A nanobody against a bacterial (S)-ureidoglycine aminohydrolase cupin domain-containing protein

The nanobody covered a patch of strands and adjoining loops on this cupin protein, where aromatic side chains lay among polar and acidic ones. All structures and binding effects described here were computed, not measured.

Target: MPVEKIVTLEQSEPVSRTSGPKPNPKSGEPFTNNVTYFDHSSGNFKAGTWDCTAGSWEHNHPKLEFCYIVEGSVKIIEEDSGVTHVYNKGDSFVVPKGTRVTWVVEEYAKKLFVSAAHLEGL

Starting nanobody: QVQLQESGGGLVQAGGSLRLSCAASGRTDSIKIMGWFRQAPGKEREFVAAVLRKYPAPYNADSVKGRFTISRDNAKNTVSLQMNSLKPEDTAVYYCAATKKFSVPLSDYDYWGQGTQVTVSS

The predicted pose of the binder on its target:
């Protein structure tokens, strides 16, 4: 089996890049760039960068996600409670699997992320 | 209240390069995004690339990724488009555009230049 190598986000060659408008936004016309630098063959662990322009959208998080805000800010509104979280540059947070939220970007946001599922089999 | 002036168009052989420039003048303080669109004969105007004034975040259409690079000089209120590996399909009038919104809407730019012709011969 090949030995996996260290991947350095934003320096190593990405696995994939996608960009485009968010489908079905709640407001605005948010446009995203998503760059995946590591994508484990199980499909259960992914790391990369993401950025987005102004807008908002609803999201049901399918995986556990760690986020670190590199630039700008995001607002996360929990759909069940209405509790609002604001994360600025330098902040980090985790969104559990199954969490239903509205993401709001008022100007711009860039994050580093890790998404994970089925942690028993890593 | 904002005027945009493109320059740098011309005729080039396939595989060649051109650099477009766009200068903004007038009441530019409210501009959040500057970018480039293009329109080939008989086609709809299409998004090429954009960059936010406040954030180091370029956005490119899929058709030009890896070939075109947008850059900005906020002190001079200019944006440039470096076009490499040009193809005949890139032949179009290229329009500079600017918006007062933080969104990258493909149809929602407030100000437009007169256009500069780019012709790529085979």
């Amino acid at each position: 089996m090949p030995v996996e190598k260290i991947v350095t986000l934003e320096q190593s060659e990405p696995v994939s890049r996608t960009s485009g408008p968010k489908p079905n936004p709640k407001s605005g016309e948010p446009f995203t760039n998503n760059v995946t630098y590591f994508d484990h063959s199980s499909g259960n662990f992914k790391a990369g960068t993401w950025d987005c322009t102004a807008g908002s959208w609803e999201h049901n998080h399918p995986k556990l996600e760690f986020c670190y805000i590199v630039e700008g800010s995001v607002k996360i509104i929990e759909e069940d409670s209405g509790v609002t979280h604001v994360y600025n540059k330098g902040d980090s947070f985790v969104v559990p699997k199954g969490t239903r939220v509205t993401w709001v970007v008022e100007e711009y946001a860039k994050k580093l992320f890790v998404s994970a599922a089925h942690l028993e089999g890593l | 209240q904002v005027q945009l002036q493109e320059s740098g168009g011309g005729l080039v052989q396939a595989g060649g390069s051109l650099r477009l420039s766009c200068a903004a003048s007038g009441r530019t303080d409210s501009i959040k995004i500057m970018g480039w669109f293009r329109q080939a004969p008989g086609k709809e105007r299409e998004f090429v690339a954009a960059v936010l004034r406040k954030y180091p975040a370029p956005y490119n259409a899929d058709s030009v990724k890896g070939r075109f690079t947008i850059s900005r000089d906020n002190a001079k209120n200019t944006v440039s488009l470096q076009m490499n590996s040009l193809k005949p399909e890139d032949t179009a009038v290229y329009y500079c555009a600017a918006t007062k919104k933080f969104s990258v809407p493909l149809s929602d730019y407030d100000y437009w230049g007169q256009g500069t012709q780019v012709t790529v011969s085979s």

Residues are numbered sequentially along each chain, not by an antibody scheme. The starting design used mainly CDR2, which lay over target F31, N33, T53, E71, E107 and Y108, while CDR3 reached E29, F31, T53 and E107. Each mutant was made from, and compared with, the best design so far, called the parent.

1. P58N and Y59R, both in CDR2, appeared neutral for predicted binding. Binder P58 had hydrogen bonded through its backbone to target N33, whereas N58 made no lasting contact. Y59 had packed against target F31, N33 and T53. R59 kept only F31, but hydrogen bonded to its backbone and formed a salt bridge with target D51. These polar gains may have offset the losses. The parent was retained.

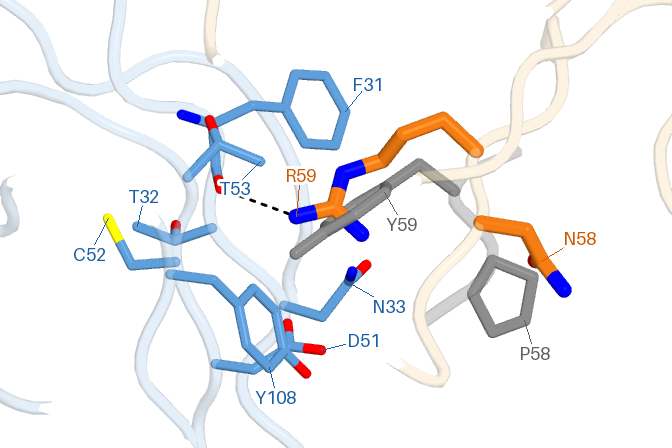
Y59R and P58N near target F31, N33, D51 and T53, with old side chains gray, new ones orange and target residues blue. Here and below, any dashes link polar atoms that lie close in one sampled model; the text follows the consensus of the predictions, so the two can differ.

2. With L52Y in CDR2 and F102S in CDR3, the binder was predicted to grip the target far worse. L52 had rested on target Y108 and F102 on target E107, but the mutant could not be placed reliably. Crowding at 52 or the missing ring at 102 could each have been responsible.

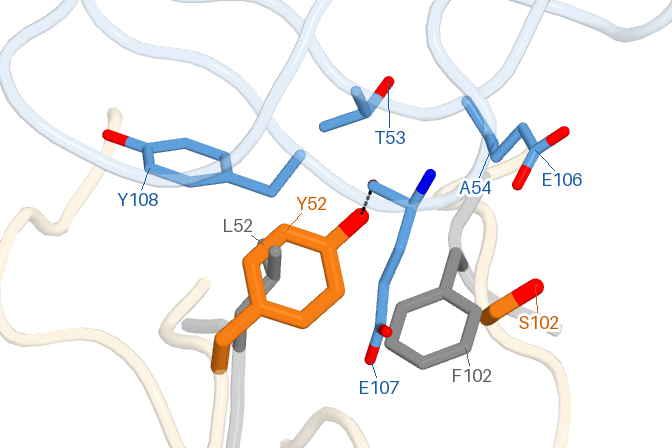
L52Y and F102S near target A54, E107 and Y108.

3. When Y59G was made, modelled binding was far weaker. No dependable pose remained. Glycine removed the side chain that had covered target F31, N33 and T53, and probably loosened the CDR2 backbone too. Taken with mutant 1, this suggested that the position needed a large side chain.

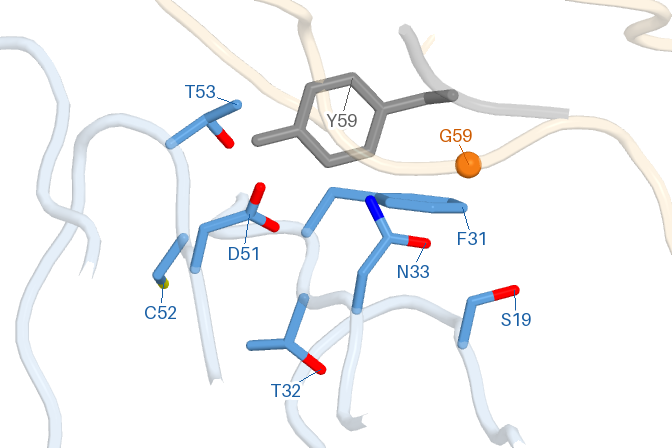
Y59G laid onto the parent's pose, near target F31, N33 and T53.

4. L52T and Y55F, both in CDR2, appeared to compromise predicted binding severely. The complex could not be modelled with confidence. In the parent, Y55 had packed against target E71, E107 and Y108 and hydrogen bonded to E107. Phenylalanine lacks the hydroxyl for such a bond, and threonine offers target Y108 less nonpolar surface than leucine, but the two effects were not separated.

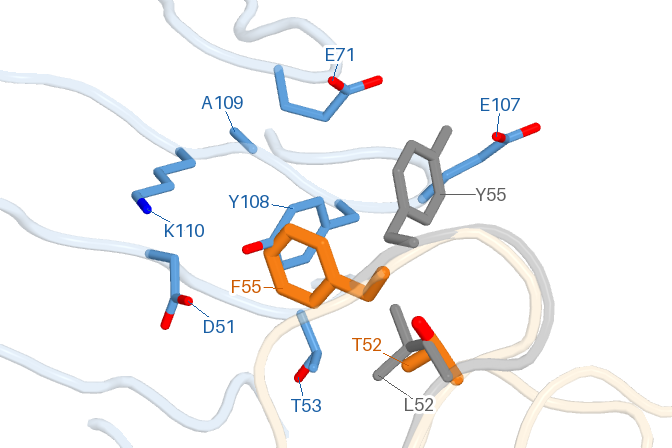
L52T and Y55F laid onto the parent's pose, near target E71, E107 and Y108.

5. With P58A, the binder was expected to grip the target better. The contacts did not explain this. The backbone hydrogen bond to target N33 faded to a marginal touch, binder V104 lost its packing on target T53, and binder D108 came near the like-charged target E29. Alanine may have let CDR2 settle in a way that proline's ring prevented. This mutant became the parent.

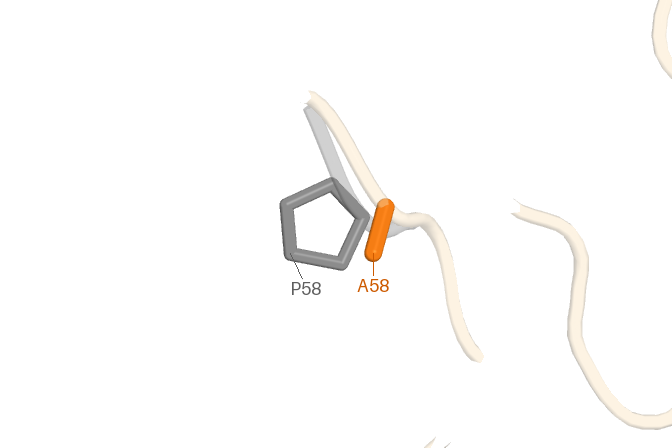
P58A, with no target residue close enough to be drawn.

6. When F102Y was made in CDR3, predicted binding improved. Both residues packed against target E107 and formed a backbone-to-backbone hydrogen bond with target A54, so no new contact accounted for the gain. A ring with a polar tip may simply have suited this acidic edge better. The substitution was carried forward.

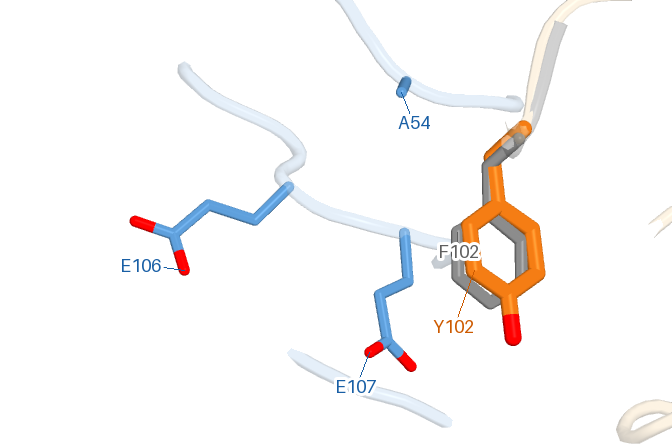
F102Y near target A54, E106 and E107.

7. Y59F in CDR2 and P105A in CDR3 together appeared to boost predicted binding. In this parent, Y59 had packed against target F31, T32, N33, D51 and T53 and hydrogen bonded to D51. F59 gave up that bond but kept the packing and extended it to target C52 and Y108, as though the ring sat more snugly without its hydroxyl. A105 lay against target E29 as proline had, and binder framework residues N60 and D62 gained hydrogen bonds to target S19. Both substitutions passed into the new parent.

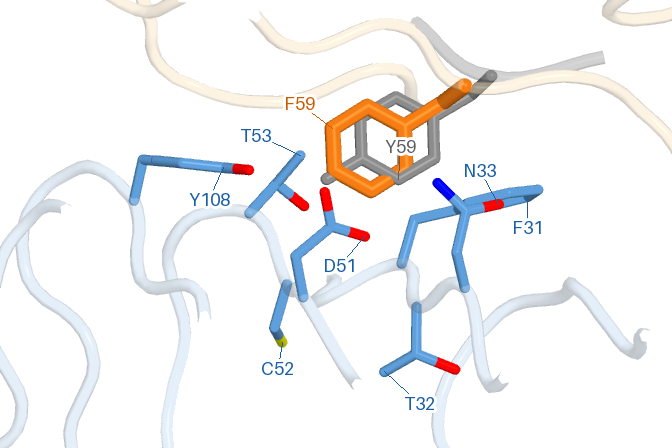
Y59F near target F31, D51, C52 and Y108.

8. With A58P in CDR2 and L106R in CDR3, the binder gripped the target worse in the prediction. A58 by now made the backbone hydrogen bond to target N33, and proline kept it. Neither residue at 106 touched the target consistently. However, binder P56 lost contact with target E71, and binder F59 with target T32. A CDR2 shift caused by proline would fit mutant 5, although the arginine could have contributed.

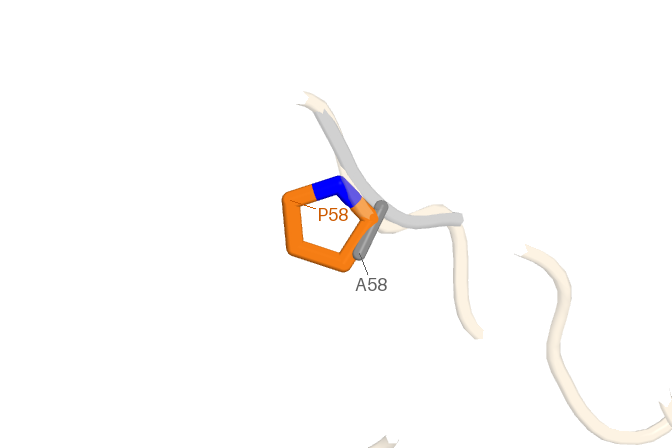
A58P, with no target residue near enough to be shown.

9. When F59Y was made alone, computed binding weakened. Tyrosine kept target F31, N33, D51 and T53 but lost T32, C52 and Y108. In the framework, F47 came off target F31, and N60 and D62 each lost a hydrogen bond to target S19. This reversal isolated position 59 from mutant 7 and suggested that phenylalanine also helped seat the neighbouring framework.

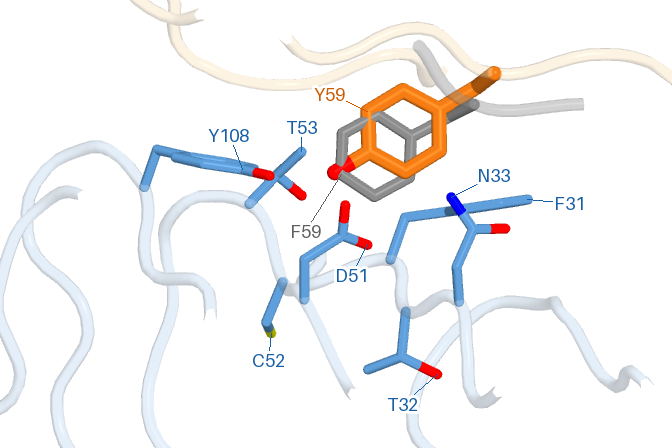
F59Y near target F31, T32, C52 and Y108.

10. Y55D and P56N, both in CDR2, appeared to weaken predicted binding sharply. No trustworthy pose was found. Y55 had lain against target E71, E107 and Y108, and P56 against E71. Aspartate removed the ring and would have put a negative charge beside the glutamates, while asparagine may have relaxed the loop. Neither change could be blamed alone.

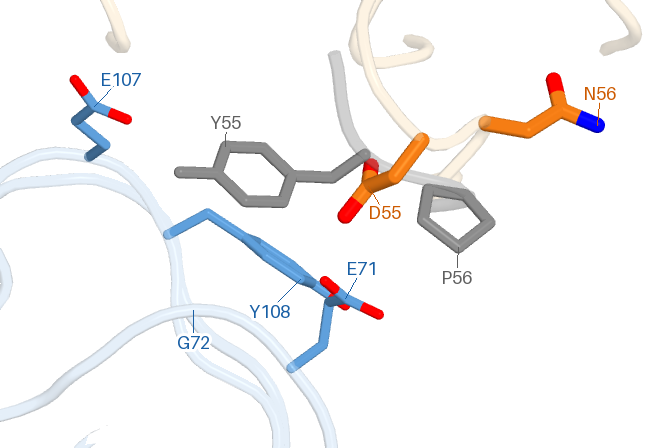
Y55D and P56N laid onto the parent's pose, near target E71, E107 and Y108.

11. With D108S in CDR3, the binder was predicted to grip the target about the same. Neither side chain made a persistent contact, though binder S103 gained a hydrogen bond to target E29. Removing this peripheral charge seemed to matter little, and the parent was kept.

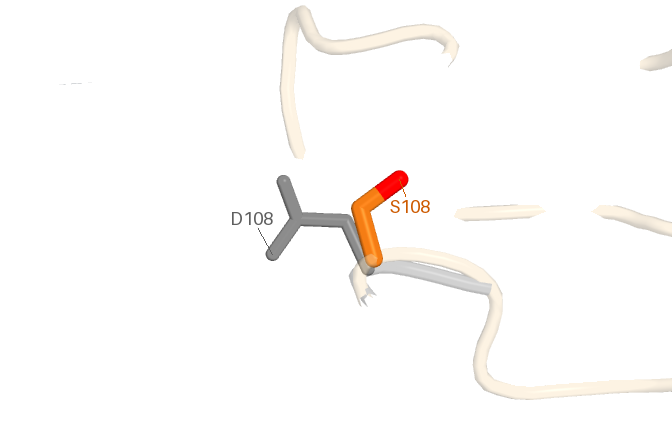
Binder substitution D108S, with no target residue within drawing range.

12. When Y55W was made, expected binding fell. Tryptophan kept the packing on target E71, E107 and Y108 and also reached G72, but lost the hydrogen bond to E107. The larger ring apparently could not make up for the missing hydroxyl.

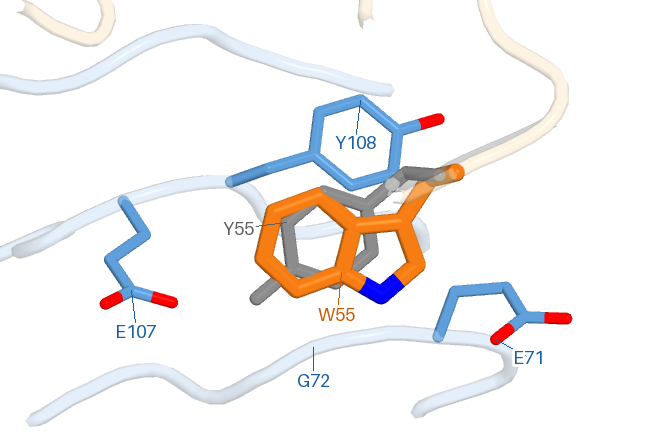
Y55W near target E71, G72, E107 and Y108.

13. L52W appeared to compromise modelled binding badly. Tryptophan still packed against target Y108 and added T53, so lost contacts did not explain the result. Its bulk may have strained the fit of CDR2. Tyrosine and threonine here had also fared poorly, though each came with a second substitution.

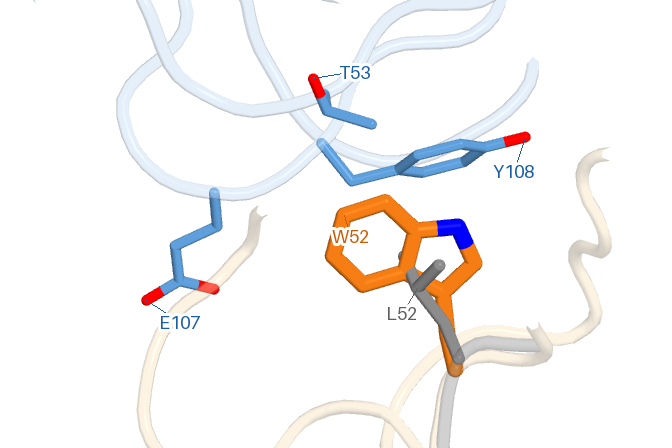
L52W near target T53, E107 and Y108.

14. With Y102D, the binder's predicted grip on the target was far worse. The backbone hydrogen bond to target A54 survived, as did contact with target E107, but that contact now brought like charges together. Repulsion and the loss of the ring probably both counted. The latter would also fit mutant 2, which had serine here.

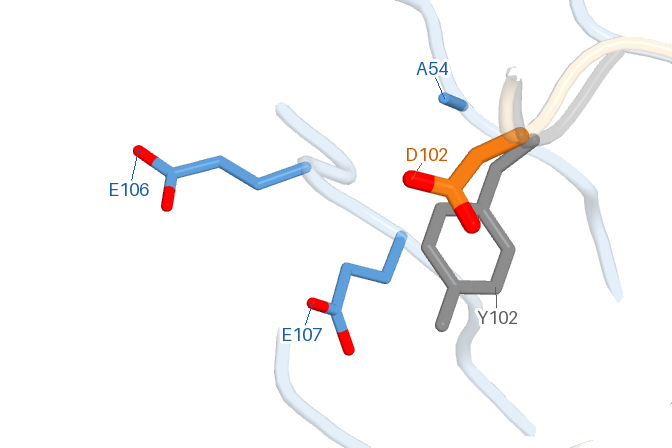
Y102D near target A54, E106 and E107.

15. When A58S and F59Y were made together, predicted binding declined. S58 kept the backbone hydrogen bond to target N33. Y59 hydrogen bonded to target D51 but again lost T32, C52 and Y108, and the same framework contacts with target F31 and S19 disappeared as in mutant 9. Tyrosine alone could therefore account for the decline, leaving the effect of serine unclear.

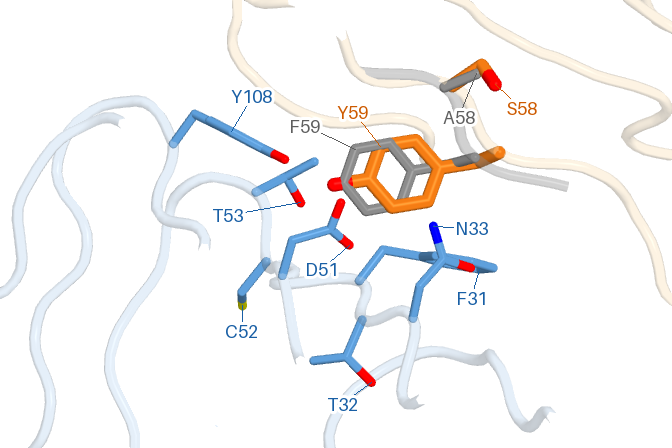
A58S and F59Y near target F31, N33, D51 and Y108.

16. Y55L appeared to cut predicted binding steeply. Leucine kept target E71 and Y108 but lost both the packing and the hydrogen bond with E107. Binder K54 also lost its salt bridge to E107, while P56 came off target E71 and F59 off target T32. Since tryptophan had cost less, an aromatic ring here probably braced the surrounding loop against the target.

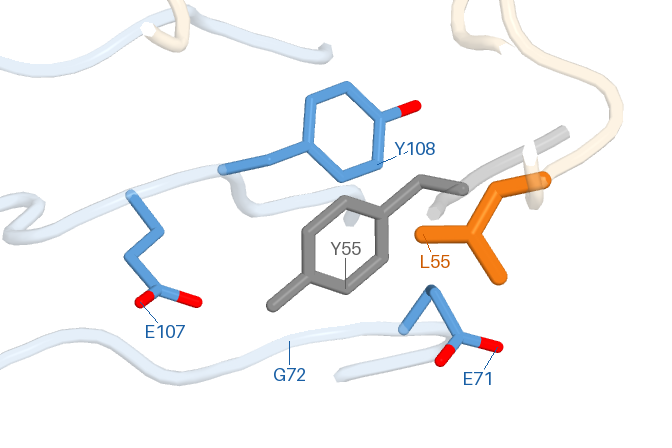
Y55L near target E71, E107 and Y108.

The best design overall was mutant 7, which carried P58A, Y59F, F102Y and P105A. It was predicted to bind far better than the starting nanobody, with a confidently modelled interface.

Final nanobody: QVQLQESGGGLVQAGGSLRLSCAASGRTDSIKIMGWFRQAPGKEREFVAAVLRKYPAAFNADSVKGRFTISRDNAKNTVSLQMNSLKPEDTAVYYCAATKKYSVALSDYDYWGQGTQVTVSS

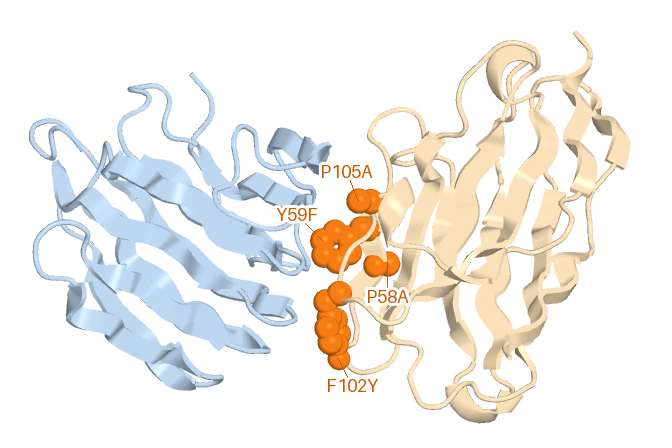
The final complex, with the target pale blue, the binder pale orange and side chains that differ from the start as orange spheres.

Overall, the predictions favored an interface carried by three aromatic binder residues. Position 59 did best as phenylalanine, spread over target F31 to N33, D51 to T53 and Y108, with the adjacent framework bonded to target S19. Position 55 did best as tyrosine, packed against target E71, E107 and Y108 and hydrogen bonded to E107, alongside the salt bridge from binder K54. Position 102 also favored tyrosine, lying against target E107. Around these, the predictions preferred leucine at 52, against target Y108, and alanine over proline at 58. Binder position 108 tolerated serine, and A105 was never tested alone. The changes to avoid were glycine or a return to tyrosine at 59, tryptophan at 52, replacement of Y55, and acidic side chains facing target E107.